Substitutions in a minibinder against a family 1 glycosyl transferase

The target is a family 1 glycosyl transferase from Pseudomonadota, or possibly one domain of it: MTAVTIRVASLNEVRRNTIAAMQGDKSTRGEFVTFLSFGDLHSTLTPKRMDILNAMTGEGELTFREVASRVGRDVKAVHTDITALIKCGIVERGDSGVIFPYDGMHFDFLLGHGHAA

The starting binder has 78 residues: SEPKEMKEAVKNLPKNLKKQLKKIVEASKKGVSAEELAKRMKKFEKKLGYNLSMDMGSKSAREGLKALLDSIAQAFDN

Here is the predicted structure of the unmutated complex.
Amino acid sequence: MTAVTIRVASLNEVRRNTIAAMQGDKSTRGEFVTFLSFGDLHSTLTPKRMDILNAMTGEGELTFREVASRVGRDVKAVHTDITALIKCGIVERGDSGVIFPYDGMHFDFLLGHGHAA
Amino acid sequence: SEPKEMKEAVKNLPKNLKKQLKKIVEASKKGVSAEELAKRMKKFEKKLGYNLSMDMGSKSAREGLKALLDSIAQAFDN
Repeated sequence: MTAVTIRVASLNEVRRNTIAAMQGDKSTRGEFVTFLSFGDLHSTLTPKRMDILNAMTGEGELTFREVASRVGRDVKAVHTDITALIKCGIVERGDSGVIFPYDGMHFDFLLGHGHAA
Repeated sequence: SEPKEMKEAVKNLPKNLKKQLKKIVEASKKGVSAEELAKRMKKFEKKLGYNLSMDMGSKSAREGLKALLDSIAQAFDN
């Protein structure tokens, strides 16, 4: 039902957002996966891993074999990719399989200093 | 300043949330893994009606979480 927002934020921004949330600032509300750099995001969310997330969207819990079938890839390779996605907190392990528990992904980050062009 | 703003934010938390946050900070000082600390922070944030961040598997994300929790720990010291 809820989409996740993939973002890049500095440690200072994370700290400020945490303070704002504790103060009840509604503008900080949402479901996020936060990377501290674009490099971290880029190295973690490869095209093949995004294909996995897309295939898992809205499907509930799936086994590694079911995910591999849906993306047309080798089960061992998919297992490696899903393990990395679990480690960064995007995918969750359930009782019977793995789940991407969101309706989709938004990518929302600012590069540079935010200057208007 | 951010240390002063963090201290005020923590001070104004409801008592149960303040206690929960202090336990997370104490667990961080005891060397609990970044993955486990992030799970506990996610549960804390959801009680605010809000989910600010999730775990990242990178070294920089783990170091960033530790730095955030250190900043919060200073708010409890005074």

The site includes a helical stretch of the target bearing R15, T18, I19, A21 and M22, which the binder's helices contact. The loop between binder helices 3 and 4 runs past target G30, E31 and F32 toward target C88 and D40. All structures and binding outcomes here are computed, and none comes from an experiment.

Each design modifies the current lead, the best sequence so far. Design 1, K46R with S71D, outperforms the starting binder in predicted binding. On helix 3, K46 has no steady contact, whereas arginine forms salt bridges with target E31 and E92. On helix 4, S71 only grazes target R15, while aspartate pairs with its charge. Either match of opposite charges could explain the gain, and this design becomes the current lead.

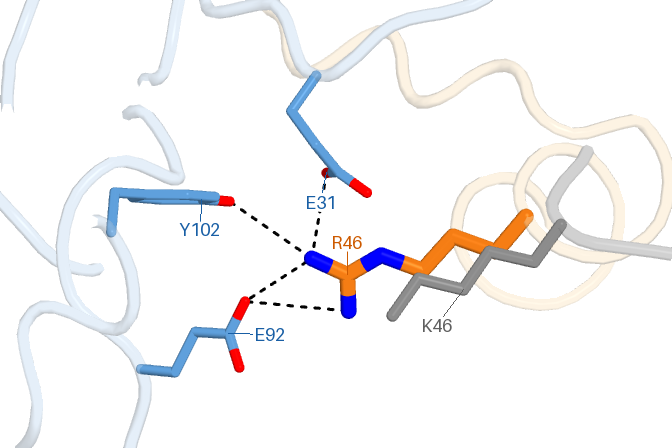
K46R beside target E31, E92 and Y102, with the old side chain gray, the new one orange and target residues blue. The close-ups each come from a single predicted structure, whose polar contacts are dashed; the text follows the consensus of the predictions, so the two can differ.

Design 2, S1H with G49M, leaves the predicted hold on the target far looser. In the lead, binder S1 rests against target R16, and binder G49 makes a backbone hydrogen bond with target G30. The variant cannot be placed reliably, so the cause is uncertain, though the loop may need glycine's flexibility.

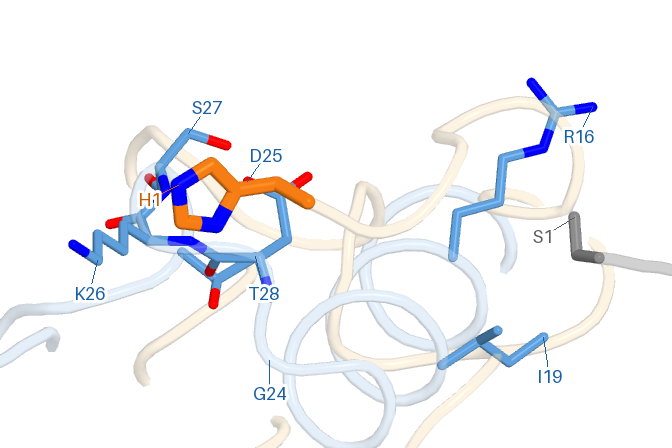
S1H, overlaid on the earlier design's pose, near target R16, I19 and G24 through T28.

Design 3, E5L with L13F, is predicted to be roughly affinity-neutral and is not kept. Binder positions 5 and 13 still meet target I19 and M22, respectively. The binder shifts, and new contacts, including its A9 against target I19, may offset the packing lost by its F44 and L48.

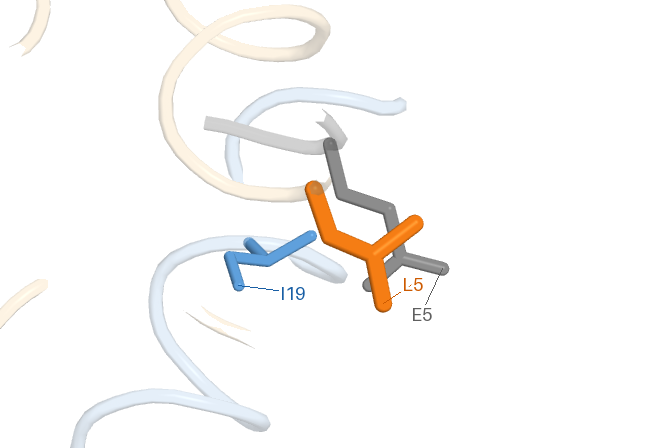
E5L beside target I19.

Design 4, L52M with S58K, moves predicted binding sharply upward. Methionine retains leucine's contact with target V14 and trades packing against target T34 for a backbone hydrogen bond. Where S58 only brushes target D40, the longer lysine lies against it and hydrogen-bonds to target T44. Binder K42 also gains a bond to the backbone of target G89. Better anchoring of the loop may be responsible, and both substitutions enter the current lead.

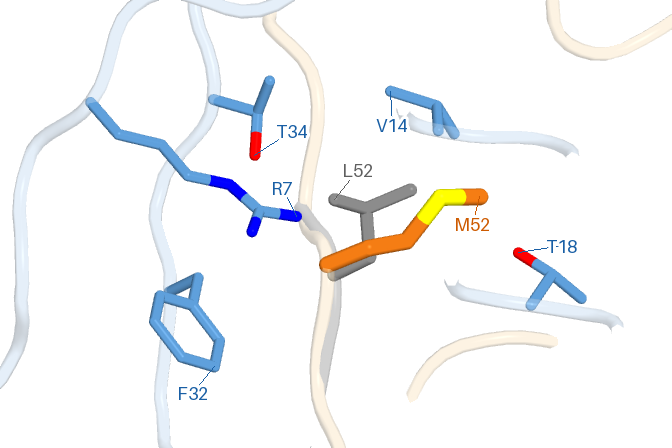
L52M among target R7, V14, T18, F32 and T34.

Design 5, R46N with G57W, shows greatly impaired binding in the model. Asparagine loses arginine's salt bridges to target E31 and E92 and its hydrogen bond to target Y102. Tryptophan adds packing against target K87, but may also strain a loop position previously held by glycine.

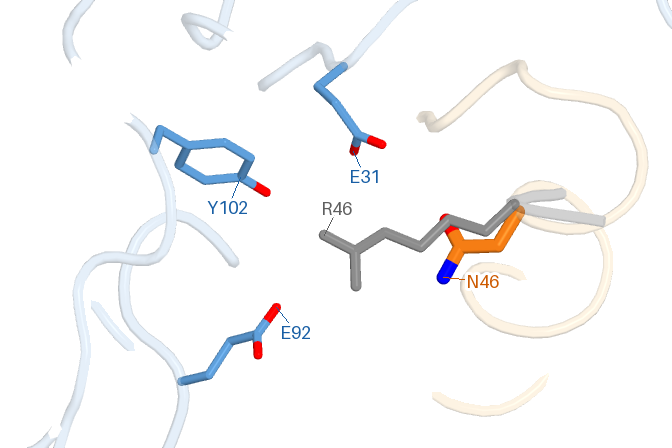
R46N beside target E31, E92 and Y102.

Design 6 combines K42H, R46N, N51W and G57E, and is predicted to underperform the current lead by a wide margin. Binder positions 42 and 46 both disengage, giving up their salt bridges. Binder W51 keeps the backbone bonds to target G30 and F32 but loses asparagine's hydrogen bond to target E31. A new salt bridge from binder E57 to target K87 apparently cannot compensate.

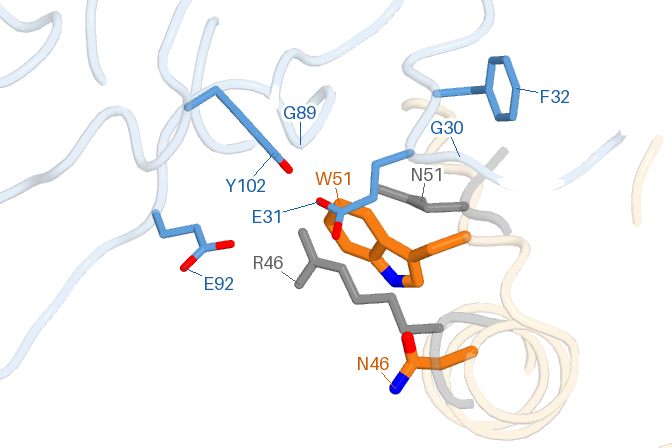
N51W and R46N with target G30, E31, F32, E92 and Y102.

Design 7, E26D with L48F, leaves the modelled hold about as it was, and the lead is unchanged. Neither acid at binder position 26 engages the target, and phenylalanine covers target A21 and M22 as leucine does.

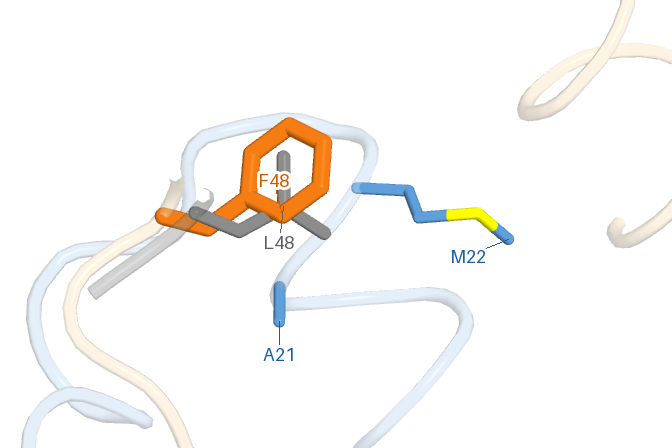
L48F beside target A21 and M22.

Design 8, K42S with M56R, is computed to be strongly affinity-reducing. Serine loses lysine's links to target G89 and E92. Arginine keeps methionine's backbone bond to target K87 and adds bonds to the backbone of target I86 and K87, but binder M52 loses its bond to target T34. The losses seem to outweigh the additions.

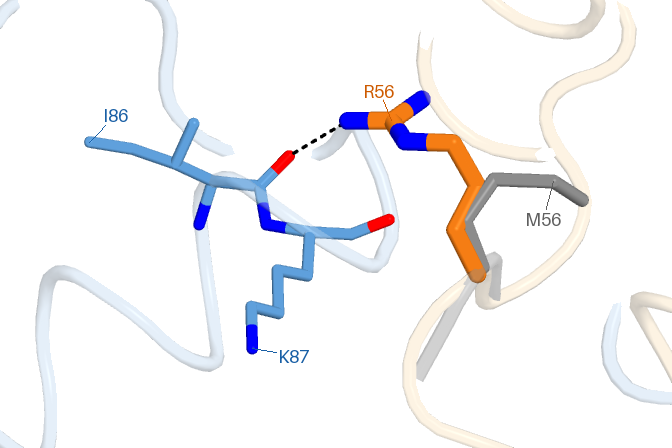
M56R beside target I86 and K87.

Design 9, A9R with N51W, sends predicted binding steeply downward. In the lead, binder A9 fits against target M22 and Q23, and binder N51 bonds to target G30, E31 and F32. Both replacements are bulkier and may crowd the interface, but no dependable binding pose emerges to confirm this.

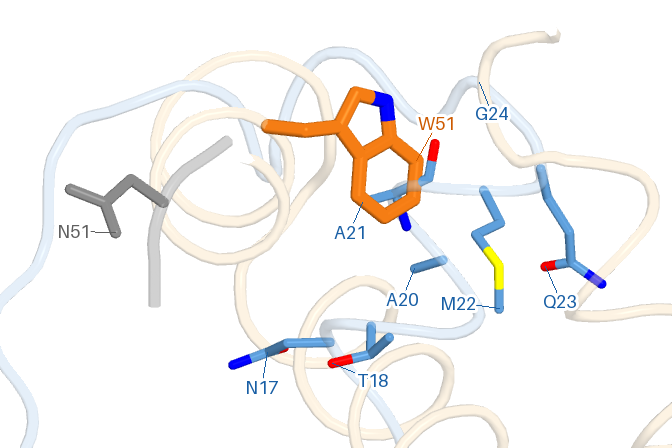
N51W, overlaid on the earlier design's pose, near target N17, T18, A21 and M22.

For design 10, with E2Y, L13Y, R46H and S53V, the model gives severely impaired binding. Binder Y2 gains packing against target R15 and I19, and binder Y13 retains the contact with target M22. Histidine, however, scarcely reaches target E31 and forms none of arginine's salt bridges. Valine loses serine's backbone bond to target F32 and its contact with target V33. Either loss could contribute.

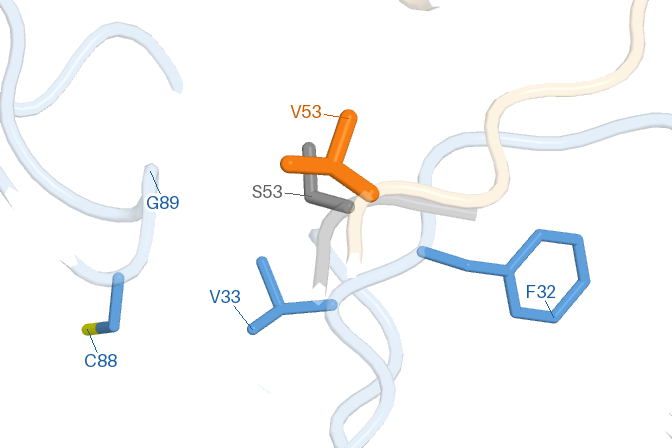
S53V with target F32, V33, C88 and G89.

Design 11, L48N with Y50I, falls far short of the current lead in predicted binding. Binder L48 covers target A21 and M22, while binder Y50 lies among target N17, A21, T28 and F32 and hydrogen-bonds to target R7. Neither replacement holds a steady contact and the binder shifts, suggesting that this packing helps to seat it.

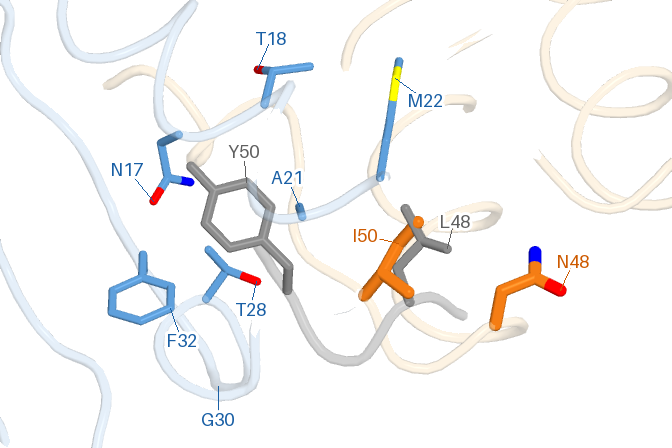
Y50I and L48N with target N17, A21, M22, T28 and F32.

Design 12, M54I with D55A, loosens the predicted hold. Binder position 54 moves from target L11 and V14 to target L36. Alanine stays against target F35 and gains a backbone bond to target T34, but lacks aspartate's contact with target C88 and hydrogen bond to target T44. Binder S53 also loses contacts, so the loop may fit less well overall.

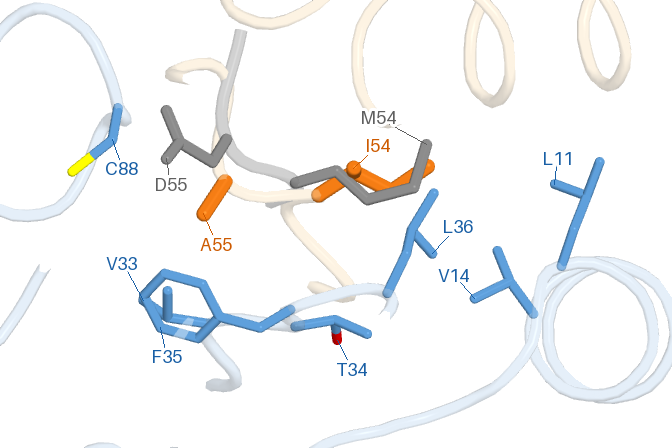
D55A and M54I with target L11, V14, T34, F35, L36 and C88.

Design 13 carries E45F, Y50H, S53V and D55A, and is predicted to reduce affinity. Phenylalanine adds packing against target T18, as valine does against target G89, and alanine behaves as in design 12. Histidine preserves much of tyrosine's packing and bonds to the backbone of target T28, but loses target R7 and N17. Binder R46 also loses its salt bridge to target E31, leaving several possible causes.

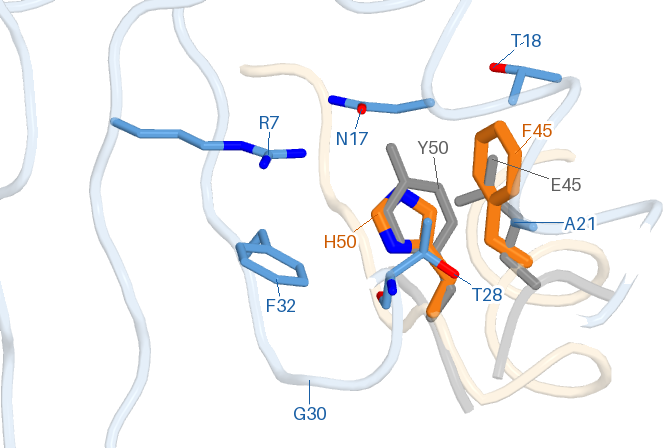
Y50H and E45F with target R7, N17, T18, A21, T28 and F32.

With M52W and G64L in design 14, computed binding goes down. Tryptophan still touches target V14 but lacks methionine's backbone bond to target T34. Leucine packs against target L11 and V14, where glycine makes little contact, while binder K42 loses its links to target G89 and E92. The added bulk near target V14 may displace other parts of the binder.

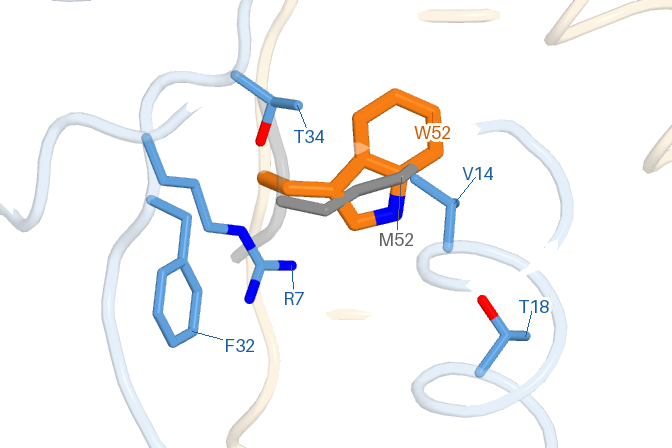
M52W among target R7, V14, T18, F32 and T34.

Design 15 combines S28F, L48F, M54L and G64A, and the model gives improved binding. Binder position 28 stays off the interface, position 48 still covers target A21 and M22, and the new alanine only skims target L11 and L36. Binder position 54 exchanges target L11 and V14 for target T34. These contacts do not clearly explain the gain, but all four substitutions pass into the current lead.

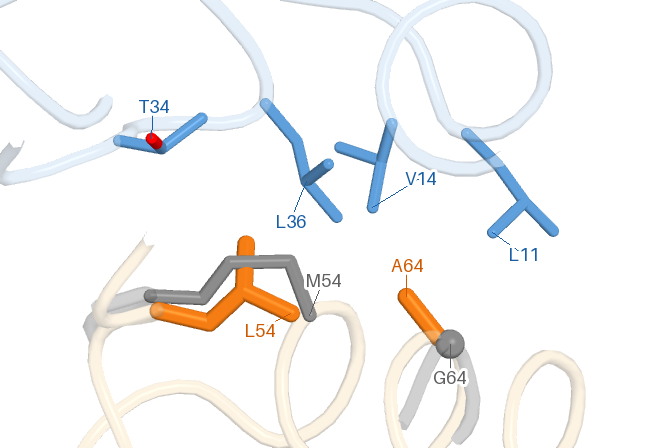
M54L and G64A with target L11, V14, T34 and L36.

Design 16, with F48M, Y50T, S53L and D71L, is predicted to underperform the current lead heavily. Methionine keeps phenylalanine's contacts, and binder L53 adds contacts with target F32 and G89. Threonine bonds to the backbone of target T28 but loses tyrosine's broad packing, and binder L71 touches target R15 without pairing with its charge. The missing ring and salt bridge are plausible causes.

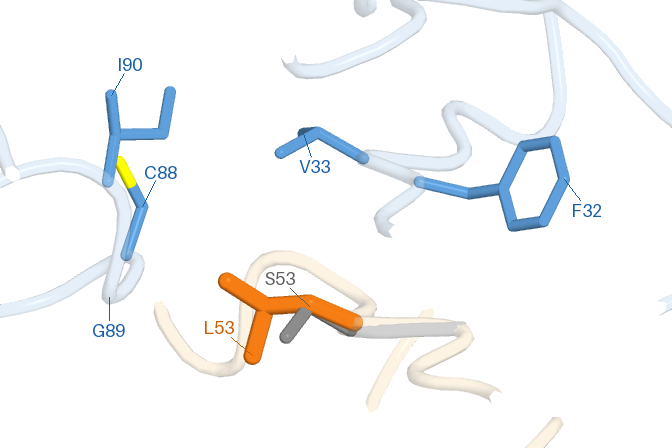
S53L with target F32, V33, C88, G89 and I90.

Design 17, with E5Y, F44I, L54F and M56I, leaves the expected hold much looser. Tyrosine retains the contact with target I19, and binder I56 adds packing to the existing bond with target K87. Binder position 44 loses a marginal contact with target M22, position 54 turns from target T34 to V14, and binder A9 parts from target Q23. These modest changes do not account for so large a drop.

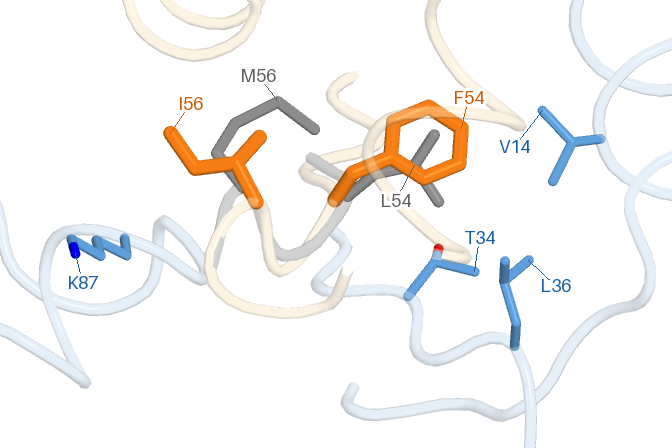
L54F and M56I with target V14, T34, L36 and K87.

The best design overall is design 15, predicted to bind far better than the starting binder. It carries S28F, K46R, L48F, L52M, M54L, S58K, G64A and S71D.

Its sequence is: SEPKEMKEAVKNLPKNLKKQLKKIVEAFKKGVSAEELAKRMKKFERKFGYNMSLDMGKKSAREALKALLDDIAQAFDN

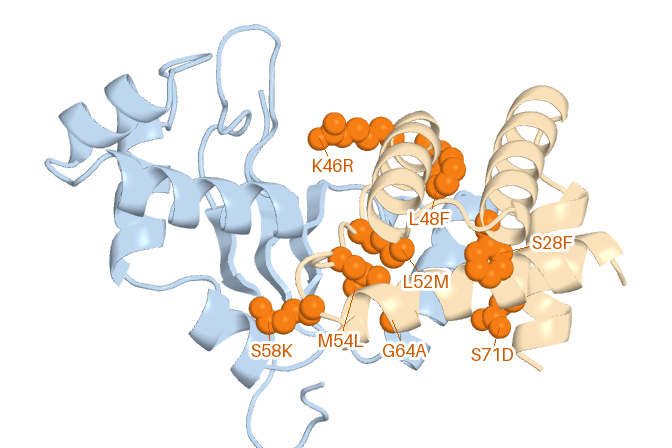
The final complex, with the target pale blue, the binder pale orange and side chains that differ from the start shown as orange spheres.

The predictions favor a binder whose loop, from G49 to M56, makes backbone hydrogen bonds with target G30, F32, T34 and K87. Within and beside this stretch they favor tyrosine at 50 for broad packing, asparagine at 51 for target E31, methionine at 52 for target V14, leucine at 54, aspartate at 55, and lysine at 58 for target D40 and T44. On the binder's helices they favor complementary charges: long, basic K42 and R46 facing the acidic patch of target E31 and E92, and D71 facing target R15. Target A21 and M22 suit a hydrophobic partner at binder position 48, either leucine or phenylalanine.

The changes to avoid, by these predictions, are shortening binder K42 or R46, replacing Y50, and adding much bulk at binder positions 9, 49, 51, 52 or 64. Because the substitutions come in groups, each of these preferences is an inference. Across the designs, new contacts seldom improve predicted binding when they come at the expense of existing salt bridges or backbone bonds.